Editing a nanobody against the Lon protease 2 N-terminal domain

The target is the Lon N-terminal domain of Lon protease 2 from Herpetosiphon aurantiacus. Every structure and outcome here is computed, and nothing has been measured.

Target sequence: LPVLPLINTVLFPTMVTPLFVARELSMAAIEAAMSADRQIVAVAQRAIEIEEHDTSQLYQVGVIAHIERVLKLPDGTTSVLVQGQQRVQIVDWLATEPYINAQVQIIEPDHESSLAIEAMMRGVLASYEKVVKLSRTMPDDAYVAALNLEDASALADLIASTLPLDIVRRQQLLELFEVEERLRRLSVVLSQEI

Starting nanobody: EVQLVESGGGLVQAGGSLRLSCAASGFTFSIFMMGWYRQAPGKQRVVVASINNQGSTEYANSVKGRFTISRDNAKNTVYLQMNSLKPEDTAVYYCARDLTTSPPPGGSWGQGTQVTVSS

In silico complex, binder last:
């Protein structure tokens, strides 16, 4: 699958966001995905400065995403609207030209439900409400969107995707495949943001 | 038309502080990643700090712990608080609309603001 390296950004499952690109490597990856099935793998960079083709500077867990729209902006940059679908593990780097191409393993969503998980969801929601009310950068309706989610994995990923965390902490949340662990980590993170 | 106007530069002694501002117009500021770059005499322009549309920050190793990038979406402004300044920080500082997958192309820069740190 074509790979899109992201600067200061971690894509999560269910997340819908525009991505803004101009680099030839990134445009070639998008074109390859659009010519096939509109599937692209988004993977965060380990630093804001890396060598363009150096895959050792990329994280090994990313998100397979569907390209909804490609729009050319007036300033010549390209907006790519993507929807994150599922976590993936990079298995092998197949090529770095004309775009980064990788073999991936899809990580199936953890839909575990239990009384303990439901209690953790309520606790995380309460903490999230407080963080959203105090934030100047979060969407006003972020709490309402979270409140409407019944799936623990979707809730955890929504919260993780909206918090103003550094890349390392955000990537760590993406790499927690077990929903209980992800919720437990979010409880800690949210208490620190209050 | 995209416009970026940097301000706040000047002459400061080593160990001192400066706060840079960048006023942005001509685009939907709140959805873009913003960055600060610098260019020392005779050197290439390099990234200093980045802040995405959700407020997450990343820094070049040479400034981590000393510089803080921030944004105010209501004012369409990005800031760079520079503390514990060193002579090596002397450069023209540029604000840029940063891209998710690449540093910005040349046409996306402001005029820059000169920062000079004396020993």
């Amino acid at each position: 699958l074509p790979v899109l390296p992201l600067i200061n950004t971690v894509l999560f499952p269910t997340m819908v966001t525009p991505l803004f690109v101009a680099r030839e490597l990134s445009m070639a990856a998008i074109e390859a995905a659009m010519s096939a099935d509109r599937q692209i793998v988004a993977v965060a960079q380990r630093a804001i400065e890396i060598e363009e083709h150096d895959t050792s500077q990329l994280y090994q867990v990313g998100v397979i995403a569907h390209i909804e729209r490609v729009l050319k902006l007036p300033d010549g940059t390209t907006s790519v609207l993507v929807q994150g679908q599922q976590r993936v593990q990079i298995v092998d780097w197949l090529a770095t030209e004309p775009y980064i191409n990788a073999q991936v393993q899809i990580i199936e969503p953890d839909h575990e439900s239990s009384l303990a998980i439901e209690a953790m969801m309520r606790g995380v929601l309460a903490s999230y409400e407080k963080v959203v009310k105090l934030s100047r950068t979060m969407p006003d309706d972020a709490y309402v969107a979270a409140l409407n989610l019944e799936d623990a994995s979707a809730l955890a990923d929504l919260i993780a995707s909206t918090l103003p965390l550094d890349i390392v902490r955000r990537q760590q949340l993406l790499e927690l495949f077990e929903v209980e662990e992800r919720l437990r980590r979010l409880s800690v993170v949210l208490s620190q943001e209050i | 038309e995209v416009q970026l106007v940097e301000s706040g530069g000047g002459l400061v002694q080593a160990g001192g502080s400066l706060r840079l501002s960048c006023a942005a117009s001509g685009f939907t500021f709140s959805i873009f990643m913003m960055g600060w770059y610098r260019q020392a005499p005779g050197k290439q322009r390099v990234v200093v700090a980045s802040i995405n549309n959700q407020g997450s920050t990343e820094y070049a190793n040479s400034v981590k712990g000393r510089f803080t990038i921030s944004r105010d979406n209501a004012k369409n402004t990005v800031y760079l608080q520079m503390n514990s300044l060193k002579p090596e920080d002397t450069a023209v500082y540029y604000c840029a609309r940063d891209l998710t997958t690449s540093p910005p192309p040349g046409g996306s820069w402001g005029q820059g603001t000169q920062v000079t740190v004396s020993s």

Residues are numbered sequentially along each chain. The nanobody's CDR3 lies along target residues L19 to R23, with T100 hydrogen bonded, backbone to backbone, to target I7 and F20. CDR1 rests against target I7, N8 and F20. In CDR2, S50, N52, S56 and E58 surround target N8. This design is the first incumbent, the one to which swaps are applied until a variant improves on it.

1. The E58Y variant is predicted to bind more weakly than the incumbent. The glutamate lies against target N8, I48 and I167. A bulky ring may fit poorly there, but the variant cannot be placed reliably, so its contacts are unknown.

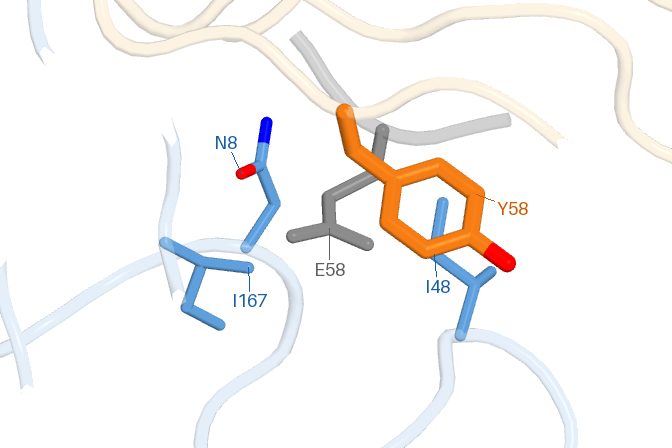
E58Y, with the old side chain in gray, the new one in orange and target N8, I48 and I167 in blue. These views use one predicted model apiece and draw its polar contacts as dashes; the text counts only contacts that most of the models share.

2. With T100L/T101V, predicted binding falls sharply. In the incumbent, T100 hydrogen bonds to the backbone of target F20, and T101 touches target L4 and V21. Both swaps remove a hydroxyl, but the resulting pose is uncertain and neither can be blamed alone.

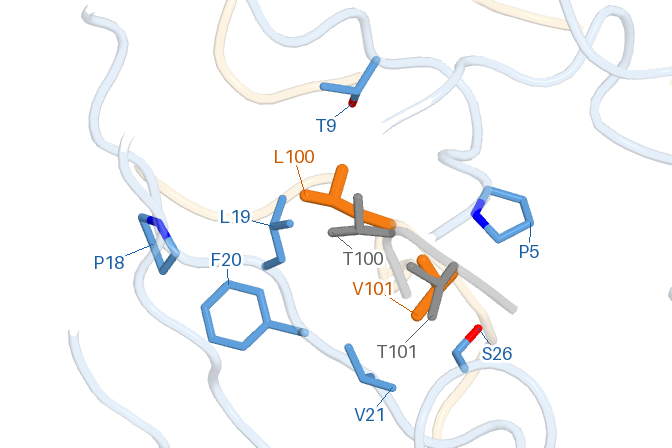
T100L/T101V near target T9, L19, F20 and V21.

3. With L99F/T100L applied, binding is expected to hold steady. F99 keeps target F20 and T77 but loses A22. L100 gives up the threonine's side-chain hydrogen bond while keeping its backbone bonds and packing, which suggests that this hydroxyl is dispensable. A tie leaves the incumbent in place.

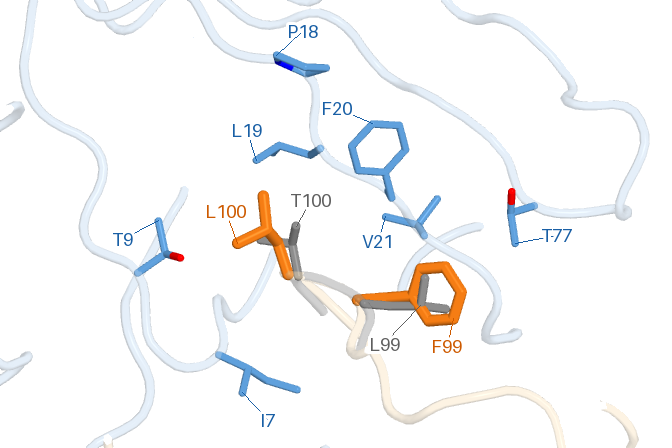
L99F/T100L with target I7, T9, L19, F20 and T77.

4. Built into the incumbent, T100D/T101Y roughly preserves predicted binding. The pose shifts: D100 trades the backbone pairing with target I7 and F20 for a salt bridge to target R23, while Y101 reaches target I48 and E49. The new contacts may offset those lost, and the incumbent stays.

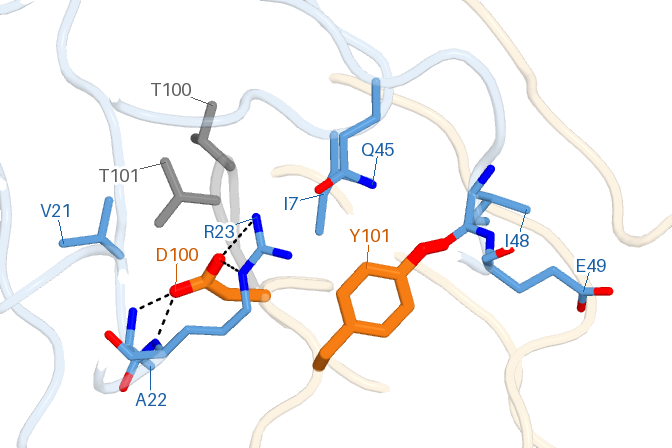
T100D/T101Y near target R23, I48 and E49, with the old binder laid onto the new pose.

5. The I31V/T100F variant binds far more weakly in the prediction. It shortens a side chain that touches target F20 and puts a large ring where threonine meets target T9 and L19. No dependable pose emerges to explain the loss.

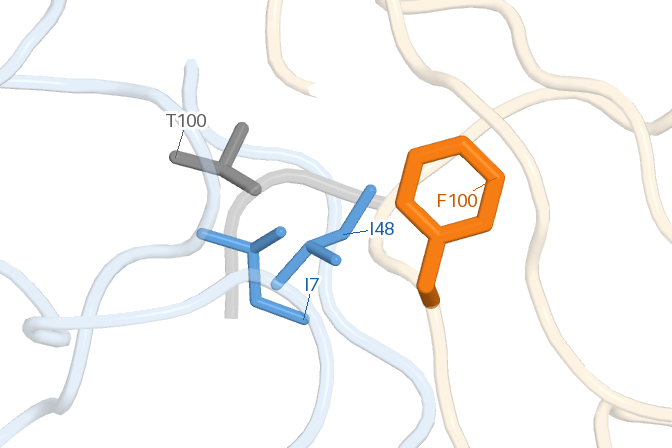
T100F near target I7 and I48, with the old binder superimposed on the new pose.

6. After E58N, computed binding stays about level. The shorter, neutral side chain keeps target N8 and I48 but no longer reaches I167, while binder R71 picks up target T137. The negative charge at position 58 seems unnecessary, though this swap is not kept.

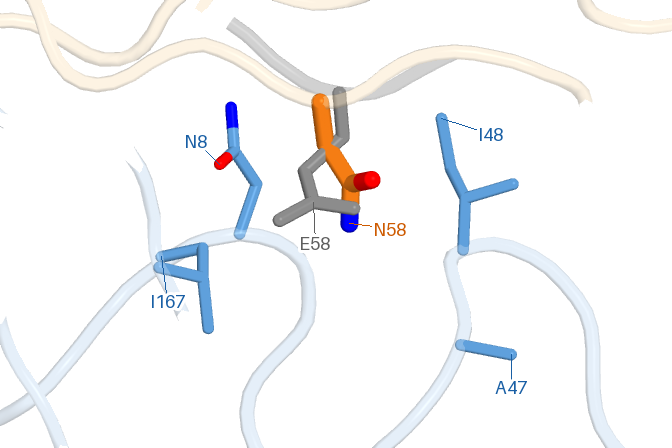
E58N beside target N8, I48 and I167.

7. With S56G/E58Q applied, predicted binding is enhanced. G56 keeps its backbone bond to target N8 but loses the serine's bonds to target L165 and R170. Q58 retains the glutamate's packing and adds a hydrogen bond to the backbone of target N8. An amide can donate to a backbone carbonyl where a carboxylate cannot, which may explain the gain, although neither swap is tested alone. This variant becomes the incumbent.

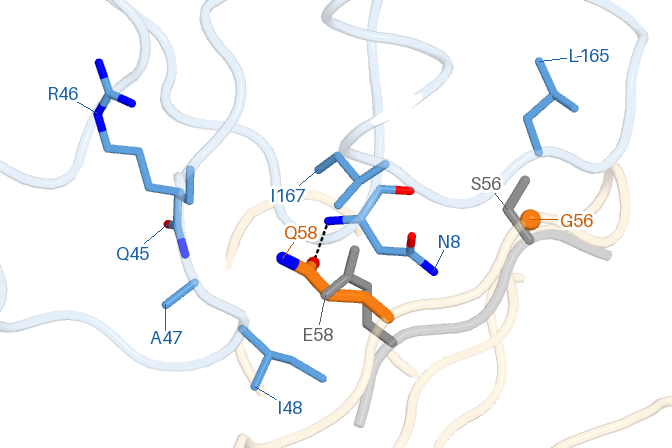
S56G/E58Q among target N8, I48, L165 and I167.

8. Added to the new incumbent, P103T leaves modelled binding essentially unchanged. The proline only grazes target I7 and R23. Threonine settles against that isoleucine, while binder T100 loses its side-chain bond to target F20. The proline stays.

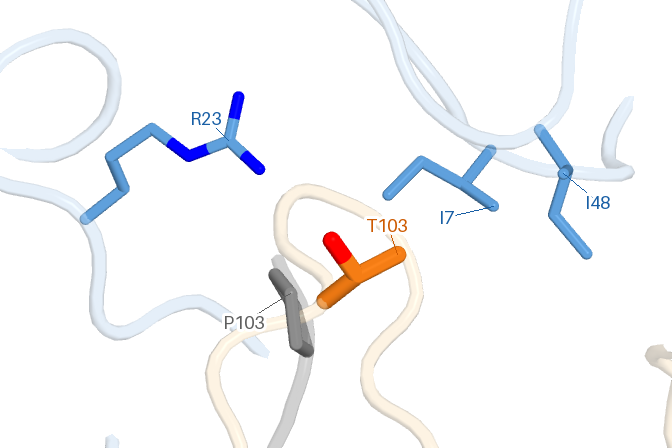
P103T near target I7, R23 and I48.

9. The T100H variant is predicted to bind more strongly than the incumbent. Histidine preserves the threonine's hydrogen bonds and its contact with target T9 and L19, and it also packs against target F20. A ring that can hydrogen bond plausibly suits this mix of hydrophobic side chains and exposed backbone. Elsewhere, binder Q54, Q58 and T101 gain contacts with target T137, Q45 and S26, respectively. The swap is carried forward.

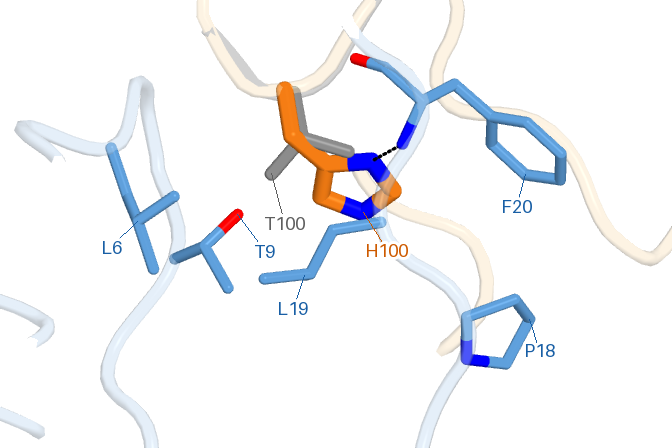
T100H with target T9, L19 and F20.

10. With Y59V/P103Y, predicted binding goes down. Binder position 59 hardly meets the target in either form, while Y103 gains packing against target R23 and I50. However, binder Q54 loses target T137 and T162, and binder T57 loses its backbone pairing with target I167. These CDR2 losses may outweigh the gains.

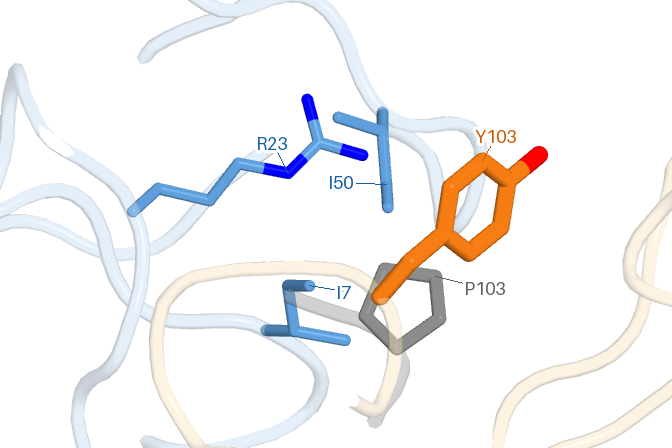
P103Y beside target I7, R23 and I50.

11. With M33Q/Q54N in place, binding is expected to improve. Where methionine simply leans on target N8, Q33 hydrogen bonds to target T9 and the backbone of I7. The shorter N54 keeps target T137 and T162 and adds a bond to the backbone of S161. The backbone of binder T57 also gains bonds to target L165 and R170. Better polar matching is a likely reason, though the credit belongs to the pair, and both swaps join the incumbent.

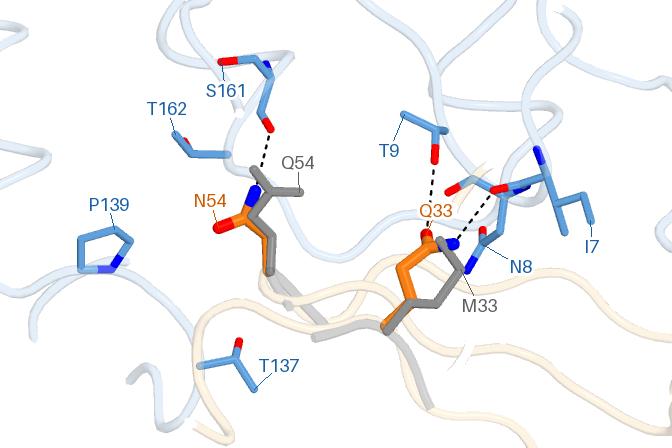
M33Q/Q54N with target I7, T9, T137, S161 and T162.

12. Introduced into this incumbent, L99P loosens predicted binding. Leucine spans target F20, A22 and T77, whereas proline reaches only A22. Binder T57 also loses its bonds to target L165 and R170. Reduced hydrophobic coverage, perhaps with a more constrained loop, could account for the drop.

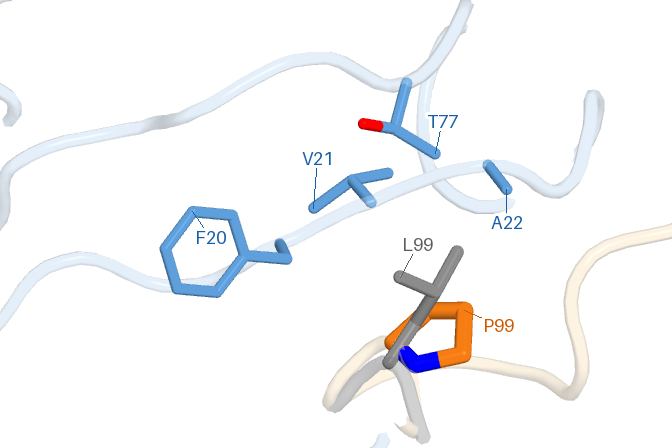
L99P near target F20, A22 and T77.

13. The T57E/P105Q variant is computed to bind more weakly than the incumbent. The backbone of T57 bonds to target L165, I167 and R170, but E57 only brushes that stretch, possibly because target D166 repels it. Binder position 105 meanwhile moves from target T77 to A22, so either swap could contribute.

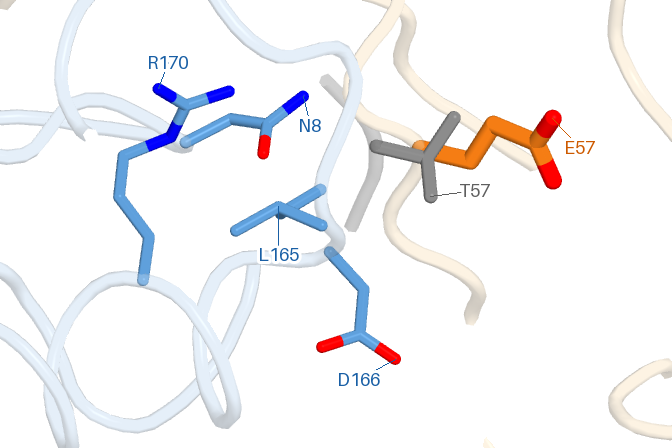
T57E beside target L165, D166 and R170.

14. After G56T/Q58F, predicted binding drops steeply. Both original residues hydrogen bond to target N8. Threonine adds bulk where there was no side chain, and phenylalanine cannot make the amide's bonds. Either might disturb the fit, but the pose is too uncertain to tell.

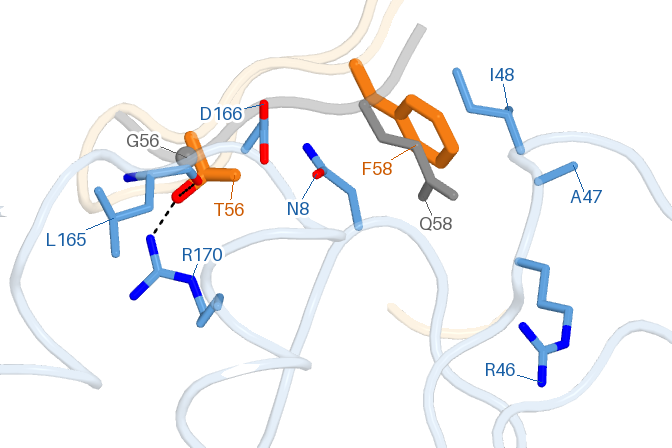
G56T/Q58F near target N8, I48, L165 and R170.

15. With N54M/Q58V applied, binding is expected to be greatly reduced. M54 touches target P139 and T162, and V58 touches target N8 and I48, but every hydrogen bond these positions made to the target disappears. Hydrophobic contact appears to be a poor substitute for this pair of amides.

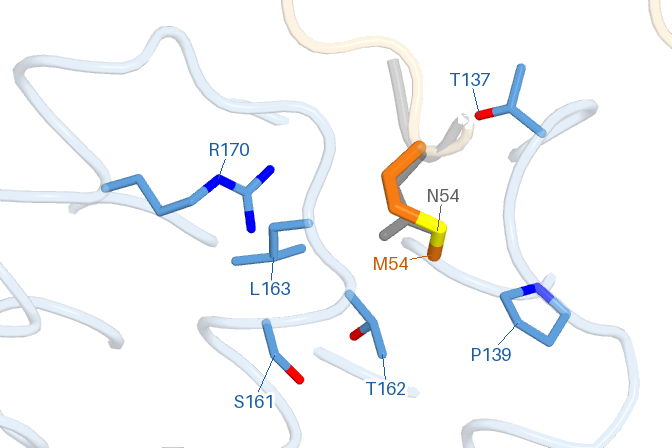
N54M among target T137, P139, S161 and T162.

16. Built into the incumbent, S50Y/N52T greatly weakens modelled binding. Y50 lies against target I7, N8 and I48 but forfeits the serine's hydrogen bonds to N8. T52 makes closer contact with target N8 than its predecessor. Binder Q33 and T57 also lose bonds, suggesting that the pair crowds a closely fitted site.

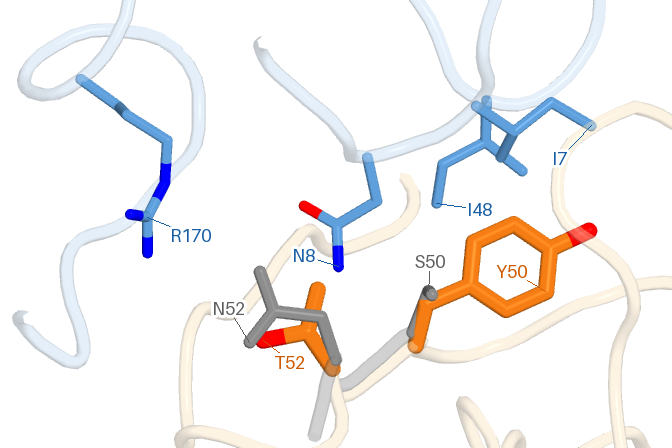
S50Y/N52T with target I7, N8, I48 and R170.

17. The Q33Y/T101V variant is predicted to bind far more weakly than the incumbent. Y33 still bonds to target T9 but loses the backbone of I7. V101 keeps target L4 and V21 but loses S26 and the bond to R23, and CDR2 sheds bonds too. Both variants containing T101V fare much worse, which casts suspicion on that swap without isolating it.

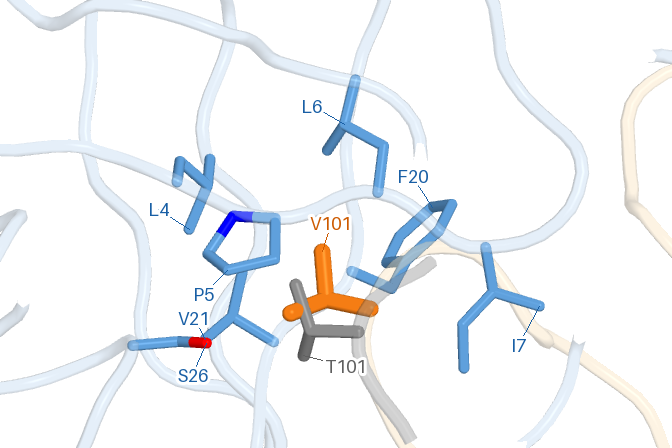
T101V near target L4, V21 and S26.

The best design overall is variant 11, which carries M33Q/Q54N/S56G/E58Q/T100H. It is predicted to bind far more strongly than the starting nanobody, with a confidently modelled interface.

Final nanobody: EVQLVESGGGLVQAGGSLRLSCAASGFTFSIFQMGWYRQAPGKQRVVVASINNNGGTQYANSVKGRFTISRDNAKNTVYLQMNSLKPEDTAVYYCARDLHTSPPPGGSWGQGTQVTVSS

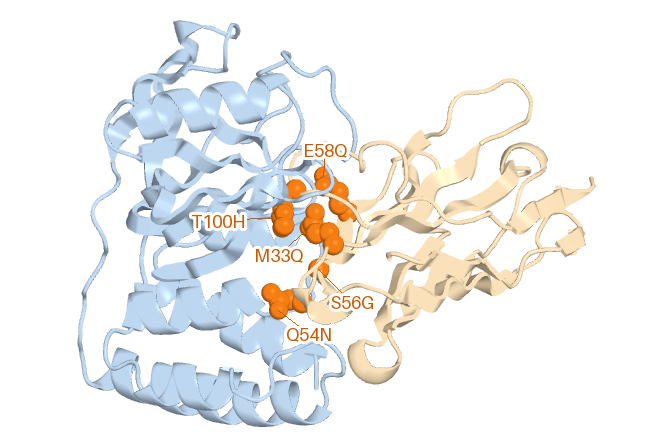
The final complex, with the target in pale blue, the binder in pale orange and the side chains that differ from the start as orange spheres.

For this target, the predictions favor a binder that hydrogen bonds to exposed backbone and surrounds target N8 with small or neutral polar residues. On the binder, that means amides at 33, 54 and 58, small residues at 50 and 56, and T57 placed to pair its backbone with target L165 and I167.

Around target F20, they favor a sizeable hydrophobic side chain at binder position 99, histidine at 100 and a retained threonine at 101. T100H is the only gain traced to a single swap. Salt bridges from binder R97 to target D75 and from binder D72 to target R136 are also present, though neither is tested directly.

The predictions disfavor tyrosine at binder position 58 and proline at 99. Paired swaps argue, less certainly, against bulk at 33, 50 or 56, hydrophobic replacements at 54 or 58, an acid at 57, phenylalanine at 100 and valine at 101. Extra packing is best sought where it leaves the hydrogen bonds intact.